Designing an antibody Fv against the PKD domain of beta-L-arabinobiosidase

The starting design is an antibody Fv with no reliably predicted position on its target, the PKD domain of beta-L-arabinobiosidase from Bifidobacterium longum subsp. longum. All structures and binding changes here are computed, not measured.

Target: TPQVDAYVSSSTSSGAKLVGTVKDDGLPAEGDVTTTWSQVSGPEGGTAKFVDASAASTTVTFNKEGDYVLKLTASDGEKEGSKEITVHGIPSDGTVN

Starting design: VH: QVQLQESGPGLVKPSETLSLTCTVSGFTDHNHFFHWVRQAPGKGLEWLGVIGYNGNDYYNTPFTSRLTISVDTSKNQFSLKLSSVTAADTAVYYCARTNLLRNAHWGQGTLVTVSS VL: EIVLTQSPDFQSVTPKEKVTITCRASQSVRKHVHWYQQKPDQSPKLLIKHRKKLESGIPSRFSGSGSGTDFTLTINSLEAEDAATYYCQQSKRLRLTFGQGTKLEIK

Predicted complex (target, then binder):
């Protein structure tokens, strides 16, 4: 069963840097997994956009300020593991369109 | 059981915008991603793009300047707008839903013809 | 972008024979290849997910194998209803991609 961990390594008006790691049986998963980032929740009308939602580590930007719950899921096609994190999102230019 | 149904005009004039809606019956949540795929007559399947439940979207490279996919979760609908169409955009357009990026359920498809 | 190349593009086949279709990826997709069947005027139907997992309701004559960059769909005793176009698809990375398709016709 894939074991997923994730955290925010930095957060600025240019976006938040998300770092995800995946292990299986305590060892790094060697690329037999796929990863997907998704948004579980956020402020009303708020959208998190991932630069690469299929990468374990990626940058995310936001259209509204607020708290977002983001989830990294890893799958080997048989079993899944996931981790949710809460990120305070700050829009790229403050109130960008 | 999830069902998807494409709707929209079957005929679009060149240079105009092709607009389609996919209505999803059944439960949707933040794990669901909604895709558009098309198939020109006699040709293979071409993935156009995807949008997540909360509006995060990705497009196939040739379409990044012309294609917009949007979602309205209050109506369980997602849509496609493809601008500046030509005869090359004539195709059957399918919508599909995945759980994350797996286990696709497809609509029946709708033919859109681009003609004067 | 991960390009999937199928072989052959077309094959005329005899019922009860074994048929093999290949799919080659331009870079490793590990086991994250899926196979679809499409009959004329129908939407694509998922046959096999994640290289070898047979979808519910699909006859056991269909099987999948391979890994990394080279994948195979096998039909072990072809039936007339298997005449269709077959596509491989990868889900390792966005942008999702399909192979160009392999059309099977009955002799």
């Amino acid at each position: 069963t894939p074991q997923v961990d994730a955290y925010v390594s930095s957060s600025t008006s240019s976006g938040a840097k998300l770092v995800g790691t995946v292990k299986d049986d305590g060892l790094p998963a060697e690329g037999d997994v796929t990863t997907t980032w998704s948004q579980v929740s956020g402020p009303e009308g708020g959208t998190a956009k991932f630069v690469d939602a299929s990468a374990a580590s990626t940058t995310v930007t936001f259209n509204k300020e607020g708290d977002y719950v983001l989830k990294l899921t890893a799958s080997d096609g048989e079993k899944e593991g996931s981790k949710e994190i809460t990120v305070h999102g700050i829009p790229s230019d403050g109130t960008v369109n | 059981q999830v069902q998807l149904q494409e709707s929209g005009p079957g005929l679009v004039k060149p240079s105009e915008t092709l607009s389609l809606t996919c209505t999803v019956s059944g439960f949707t949540d933040h794990n669901h991603f909604f895709h558009w795929v098309r198939q020109a007559p006699g040709k293979g399947l071409e993935w156009l793009g995807v949008i997540g439940y909360n509006g995060n979207d990705y497009y196939n490279t040739p379409f990044t300047s012309r294609l917009t996919i949007s979602v309205d979760t209050s109506k369980n609908q997602f849509s496609l707008k493809l601008s500046s169409v030509t005869a090359a955009d004539t195709a059957v357009y399918y919508c599909a839903r995945t759980n994350l990026l797996r286990n696709a359920h497809w609509g029946q498809g709708t033919l859109v013809t681009v003609s004067s | 972008e991960i390009v999937l190349t199928q072989s052959p593009d077309f094959q005329s086949v005899t019922p009860k024979e074994k048929v093999t279709i290949t799919c080659r990826a331009s870079q490793s997709v590990r086991k994250h290849v899926h196979w679809y069947q499409q009959k004329p005027d129908q939407s694509p139907k998922l046959l096999i997910k994640h290289r070898k997992k047979l979808e519910s309701g699909i006859p056991s004559r269909f099987s999948g194998s391979g890994s990394g960059t080279d994948f195979t769909l096998t039909i072990n005793s072809l039936e007339a209803e298997d005449a269709a176009t077959y596509y491989c698809q990868q889900s390792k990375r966005l942008r999702l991609t399909f192979g160009q398709g392999t059309k099977l016709e009955i002799k």

Numbering is sequential along each chain. Binder residues are marked VH or VL, and unmarked residues belong to the target. Each variant is made from and compared with the template, the best design so far.

1. Q: What does VH Asn54→Asp + VH Arg102→Leu + VL His32→Arg do, at positions with no definable contacts yet? A: Computed binding stays equally poor, and the start remains the template. The Fv still has no clear position, so contacts offer no explanation.

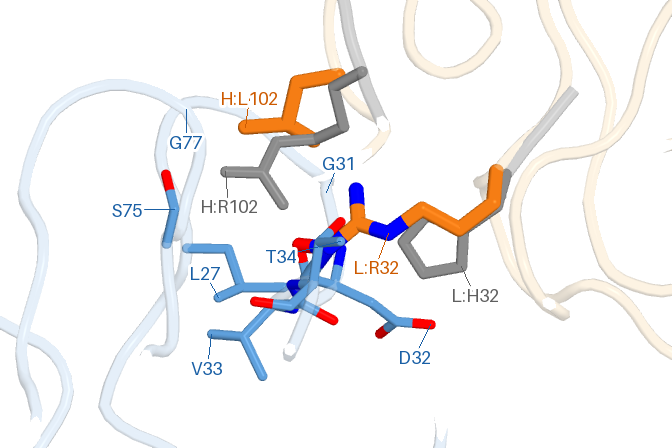
VL His32→Arg and VH Arg102→Leu near Asp32, Thr34 and Ser75, with the old binder overlaid on the new pose (old side chains gray, new orange, target blue). Dashes in these pictures mark polar contacts in a single prediction; the text counts only contacts that most of the models share.

2. Q: How does VL Lys53→Arg + VL Lys92→Arg fare, when neither lysine has an assignable partner? A: It is predicted to bind more tightly and becomes the template. The Fv now has a defined pose, in which VL Arg53 forms a salt bridge with Glu78 and VL Arg92 grazes Ser54. Arginine keeps the charge but offers more hydrogen-bond donors, which may suit this acidic target, though neither mutation is tested alone.

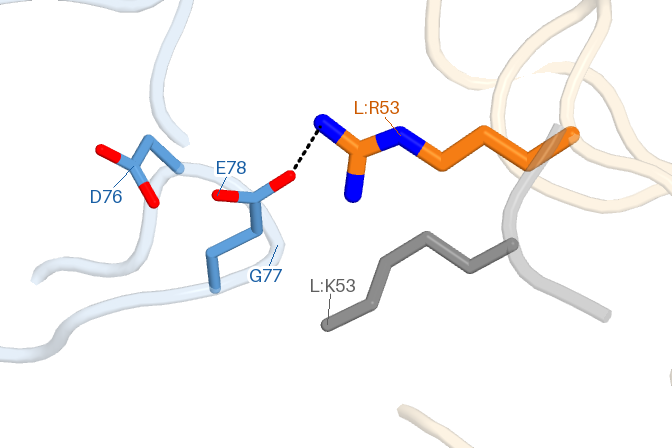
VL Lys53→Arg beside Asp76, Gly77 and Glu78.

3. Q: What follows from VH Phe33→His + VL His32→Asn, where the first rests on Thr36 and the second on Asp32 and Thr34? A: Computed binding goes down, and the pose becomes uncertain. A more polar ring at one site and no ring at the other may pack less well against the threonines.

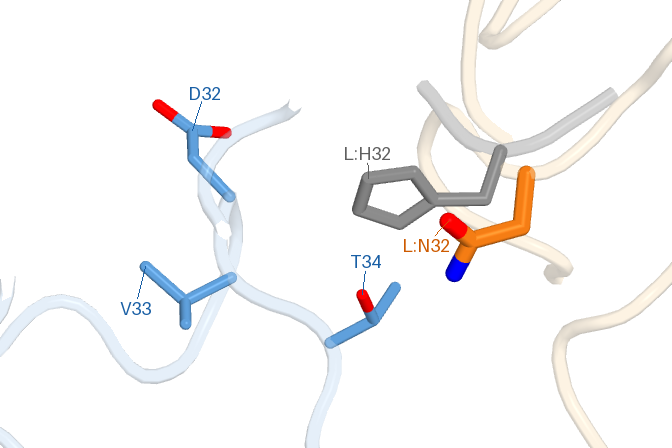
VL His32→Asn near Asp32, Val33 and Thr34.

4. Q: VH Asn54 hydrogen-bonds to the Gln39 backbone and, through its own backbone, to Thr47. VL Leu94 touches Ala53, and its backbone bonds to Ser54. What about VH Asn54→Asp + VL Leu94→Ala? A: The variant underperforms in silico and cannot be placed reliably. Aspartate lacks asparagine's side-chain donor and alanine offers less packing surface; either could matter.

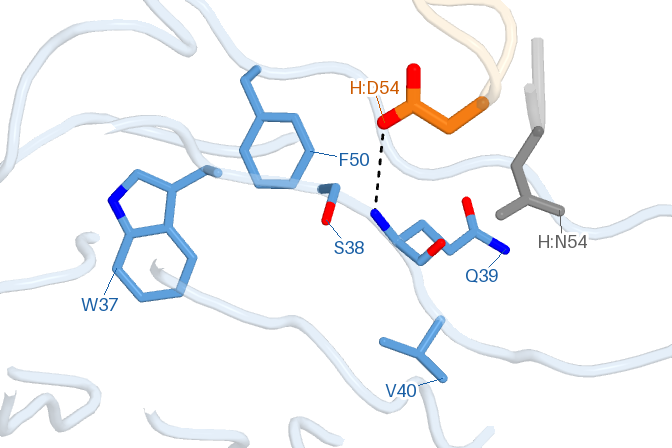
VH Asn54→Asp near Gln39, Val40 and Phe50.

5. Q: What does VH Leu101→Arg + VL Leu94→Ala do, replacing leucines that lie against Thr36 and Ala53 respectively? A: It is predicted to bind more weakly, with no dependable pose. Lost nonpolar packing is a plausible cause, but the two effects cannot be separated.

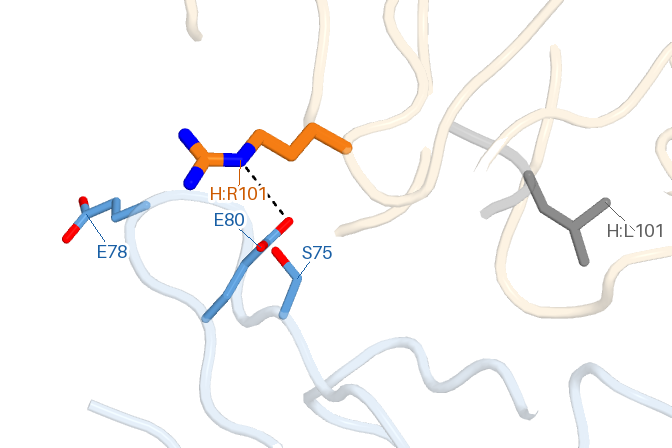
VH Leu101→Arg near Ser75, Glu78 and Glu80, with the old binder overlaid on the new pose.

6. Q: VL Arg30 touches Asp32, VL Glu55 has no lasting contact, and VL Leu94 meets Ala53 and Ser54. How does VL Arg30→Tyr + VL Glu55→Val + VL Leu94→Ala compare? A: Computed binding goes down, and the placement is unclear. Variants 4 to 6 share VL Leu94→Ala, making it a suspect, although it never appears alone.

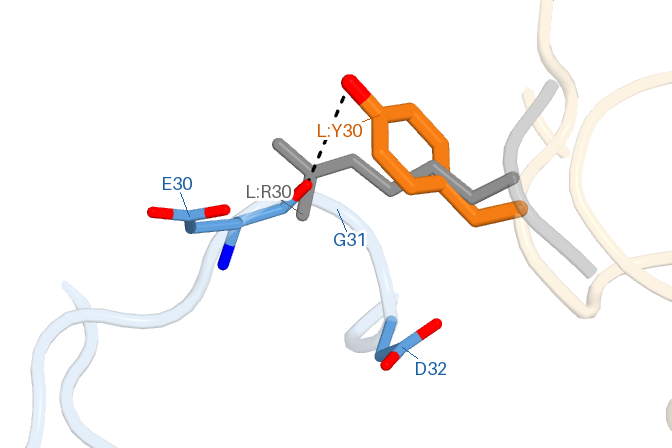
VL Arg30→Tyr beside Glu30, Gly31 and Asp32.

7. Q: What happens with VL His32→Thr + VL Leu94→Arg, the first facing Asp32 and Thr34, the second Ala53 and Ser54? A: This pair underperforms in silico, leaving no trustworthy interface. Threonine may be too small to replace the ring, or arginine may fit poorly beside Ala53.

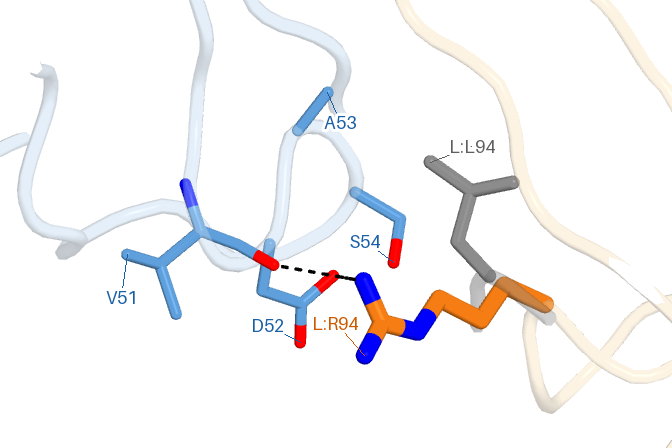
VL Leu94→Arg near Asp52, Ala53 and Ser54.

8. Q: VH Asn54 bonds to Gln39 and Thr47, while VH Leu100 covers Thr36 and Thr73 and bonds to Thr36 through its backbone. What does VH Asn54→Val + VH Leu100→Arg do? A: The Fv is predicted to bind more weakly and loses its defined pose. Valine's side chain cannot hydrogen-bond, and arginine may bury a charge where leucine packs comfortably.

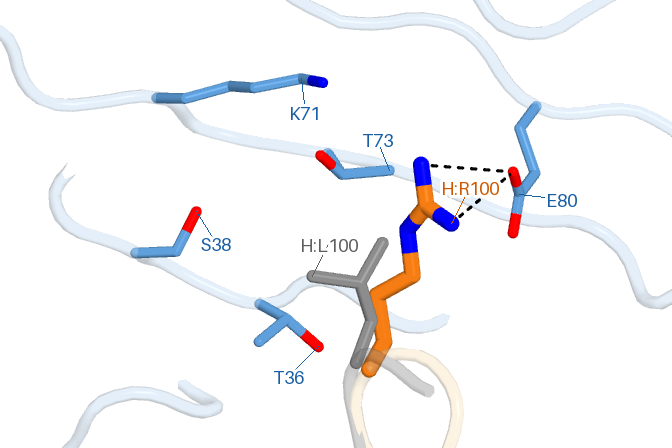
VH Leu100→Arg near Thr36, Lys71, Thr73 and Glu80.

9. Q: VH Tyr58 bonds to the Phe50 backbone and touches Ala53; VH Asn54 meets Gln39 and Thr47, and VL Arg30 meets Asp32. What about VH Asn54→Ser + VH Tyr58→Val + VL Arg30→Tyr? A: Computed binding is about level, so the template stays. VH Ser54 keeps the Gln39 bond, VH Val58 loses steady contact, and VL Tyr30 lies against Gly31 and Asp32. New contacts elsewhere, with Gly31, Asp76 and Glu78, may offset the loss.

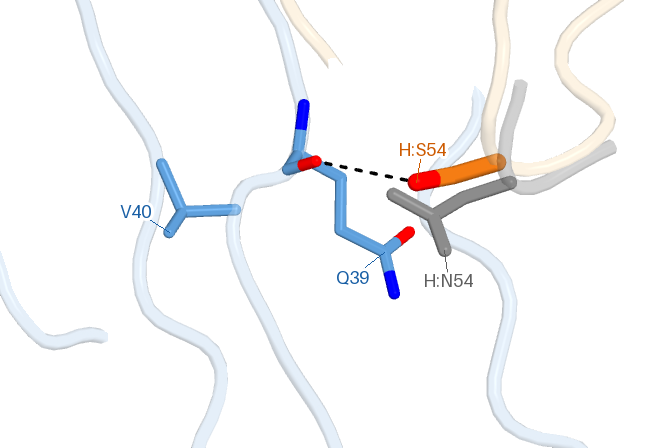
VH Asn54→Ser beside Gln39 and Val40.

10. Q: VH Leu101 rests on Thr36, and VH Arg102 touches Ser75 and forms a salt bridge with Glu80. How does VH Leu101→Phe + VH Arg102→Gly fare? A: It underperforms in silico, and its pose is unresolved. Glycine cannot make the salt bridge and may loosen CDR-H3, while phenylalanine could crowd it.

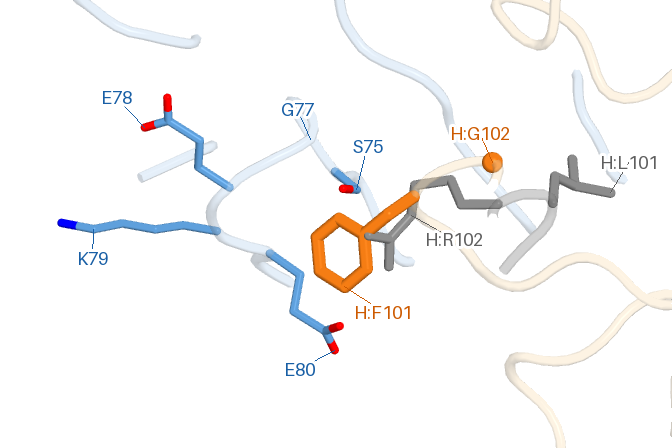
VH Leu101→Phe and VH Arg102→Gly near Ser75, Glu78 and Glu80, with the old binder overlaid on the new pose.

11. Q: What comes of VH Asn54→Asp + VH Leu101→Arg + VL Lys52→Ser, where the first contacts Gln39 and Thr47, the second Thr36 and the third nothing consistently? A: Computed binding hardly changes, and the template is kept. The pose is nevertheless uncertain, so contacts do not explain the tie.

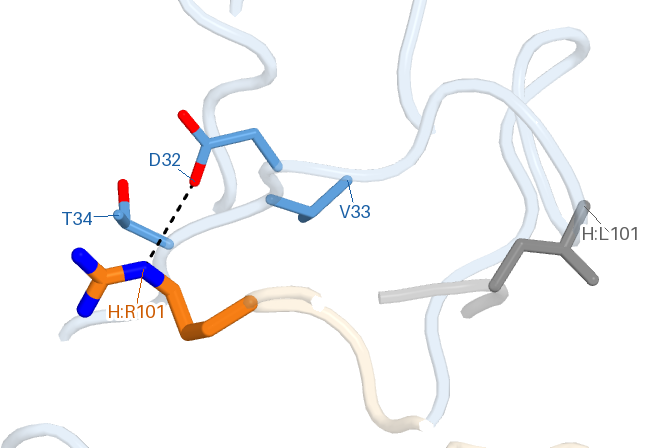
VH Leu101→Arg near Asp32, Val33 and Thr34, with the old binder overlaid on the new pose.

12. Q: VH Tyr53 has no regular partner. VL Arg30 and VL Lys31 touch Asp32, and the lysine also bonds to the Asp76 backbone. What does VH Tyr53→Phe + VL Arg30→Tyr + VL Lys31→Arg do? A: Computed binding goes up, and all three mutations enter the template. VH Phe53 still lacks a partner, VL Tyr30 stays against Asp32, and VL Arg31 keeps the backbone bond while packing against Asp76. VL Arg92 gains a salt bridge with Asp32, and VL Leu94 loses its Ser54 bond. A better fit to the acidic loops may account for the gain.

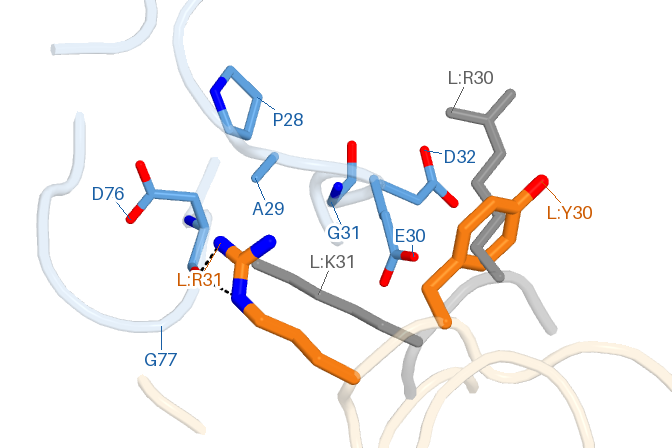
VL Lys31→Arg and VL Arg30→Tyr near Gly31, Asp32 and Asp76.

13. Q: VH Arg102 now touches Thr34 and hydrogen-bonds to Thr36 and the Thr35 backbone, while VL Arg53 bonds to the Gly77 backbone. What about VH Arg102→Ile + VL Arg53→Lys? A: The variant is predicted to bind more weakly and has no settled position. Isoleucine cannot supply those side-chain bonds, and lysine undoes part of variant 2, so both may contribute.

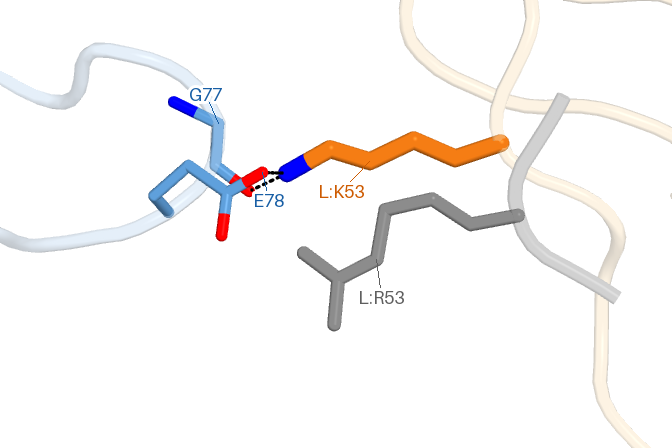
VL Arg53→Lys beside Gly77 and Glu78.

14. Q: VH His30 lies against Gln39 and Val40, VH Asn56 bonds to the Ala48 backbone, and VL Leu94 brushes Ala53 and Ser54. How does VH His30→Leu + VH Asn56→Thr + VL Leu94→Trp compare? A: Computed binding goes down sharply, and no clear pose remains. Threonine may not reach the backbone, or tryptophan may be too bulky; losing the histidine could also matter.

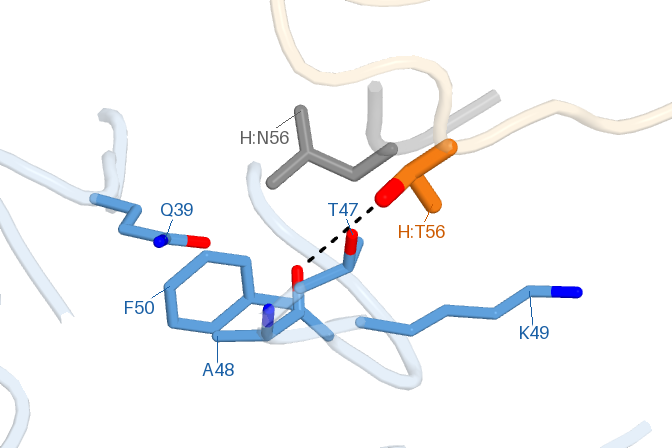
VH Asn56→Thr near Ala48, Lys49 and Phe50.

15. Q: What follows from VH Gly52→Leu + VH Leu101→Arg, where the glycine has no stable contact and the leucine now touches Gly77? A: The variant outperforms the template in silico by a wide margin and replaces it. VH Arg101 packs against Gly77 and Glu78 and hydrogen-bonds to both backbones. VH Leu52 only grazes Ala53, but VH Phe33 gains contact with Ala53 and Ser54, and VH Asn31 with Thr36. The new bonds probably help. However, the same arginine brings no gain in variants 5 and 11, so any benefit seems to depend on the accompanying mutations or the template.

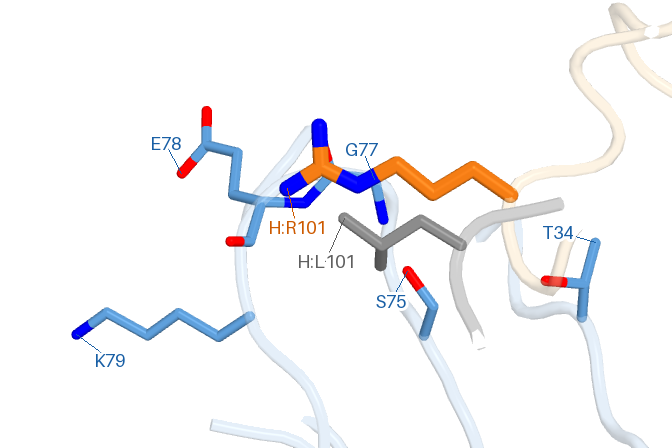
VH Leu101→Arg near Ser75, Gly77 and Glu78.

16. Q: VH Phe33 spans Thr36, Ala53 and Ser54, while VL Arg93 forms a salt bridge with Asp52 and bonds to Ser54. What does VH Phe33→Tyr + VL Arg93→His do? A: Computed binding goes down, so the template stands. VH Tyr33 keeps only Thr36, VL His93 merely skims Ser54, and packing on Lys49 and Gly77 is reduced elsewhere. New polar contacts with Glu30, Asp32 and Glu78 apparently do not make up for the lost salt bridge and packing.

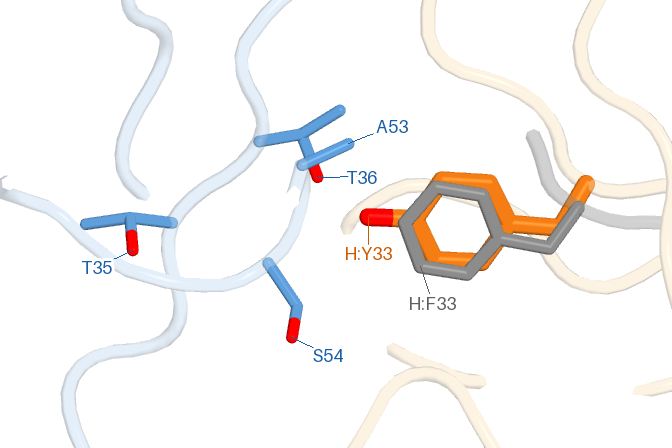
VH Phe33→Tyr near Thr36, Ala53 and Ser54.

The best design is variant 15, which has a confidently modelled interface and is predicted to bind far more tightly than the start. It carries VH Gly52→Leu + VH Tyr53→Phe + VH Leu101→Arg + VL Arg30→Tyr + VL Lys31→Arg + VL Lys53→Arg + VL Lys92→Arg.

Final design: VH: QVQLQESGPGLVKPSETLSLTCTVSGFTDHNHFFHWVRQAPGKGLEWLGVILFNGNDYYNTPFTSRLTISVDTSKNQFSLKLSSVTAADTAVYYCARTNLRRNAHWGQGTLVTVSS VL: EIVLTQSPDFQSVTPKEKVTITCRASQSVYRHVHWYQQKPDQSPKLLIKHRKRLESGIPSRFSGSGSGTDFTLTINSLEAEDAATYYCQQSRRLRLTFGQGTKLEIK

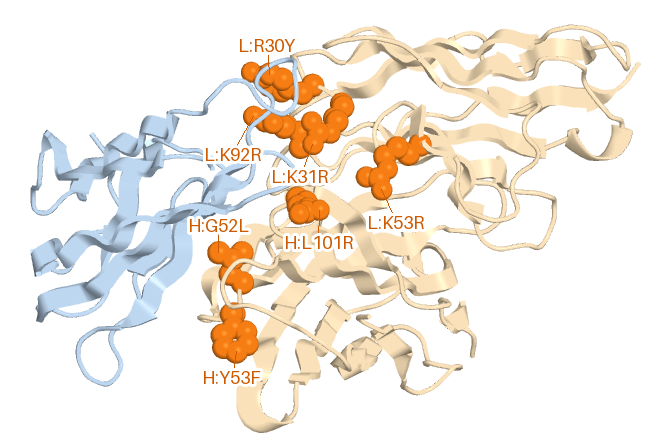
The final complex, with the target pale blue, the binder pale orange and side chains that differ from the start as orange spheres.

The predictions favor arginines facing this target's acidic loops. VL Arg31 and VL Arg93 form salt bridges with Asp32 and Asp52. Hydrogen bonding seems to matter alongside charge, since VH Arg101 engages the backbone of Gly77 and Glu78, and VL Arg92 that of Val33.

On the threonine-rich strands, they favor nonpolar packing flanked by hydrogen bonds. VH Phe33 rests on Thr36, VH Leu100 covers Thr35 and Thr73 to Ser75, VL His32 lies on Thr34, and VH Arg102 bonds to Thr35 and Thr36. CDR-H2 calls for polar groups: VH Asn54, VH Asn56 and VH Tyr58 hold the backbone at Ala48 and Phe50, while VH Asp57 pairs with Lys49.

The predictions discourage removing VH Arg102 or VL Arg93, making VH Phe33 more polar, putting a positive charge in place of VH Leu100, shrinking VL His32 and replacing VL Leu94. Every variant combines mutations, so each of these single-position preferences remains an inference.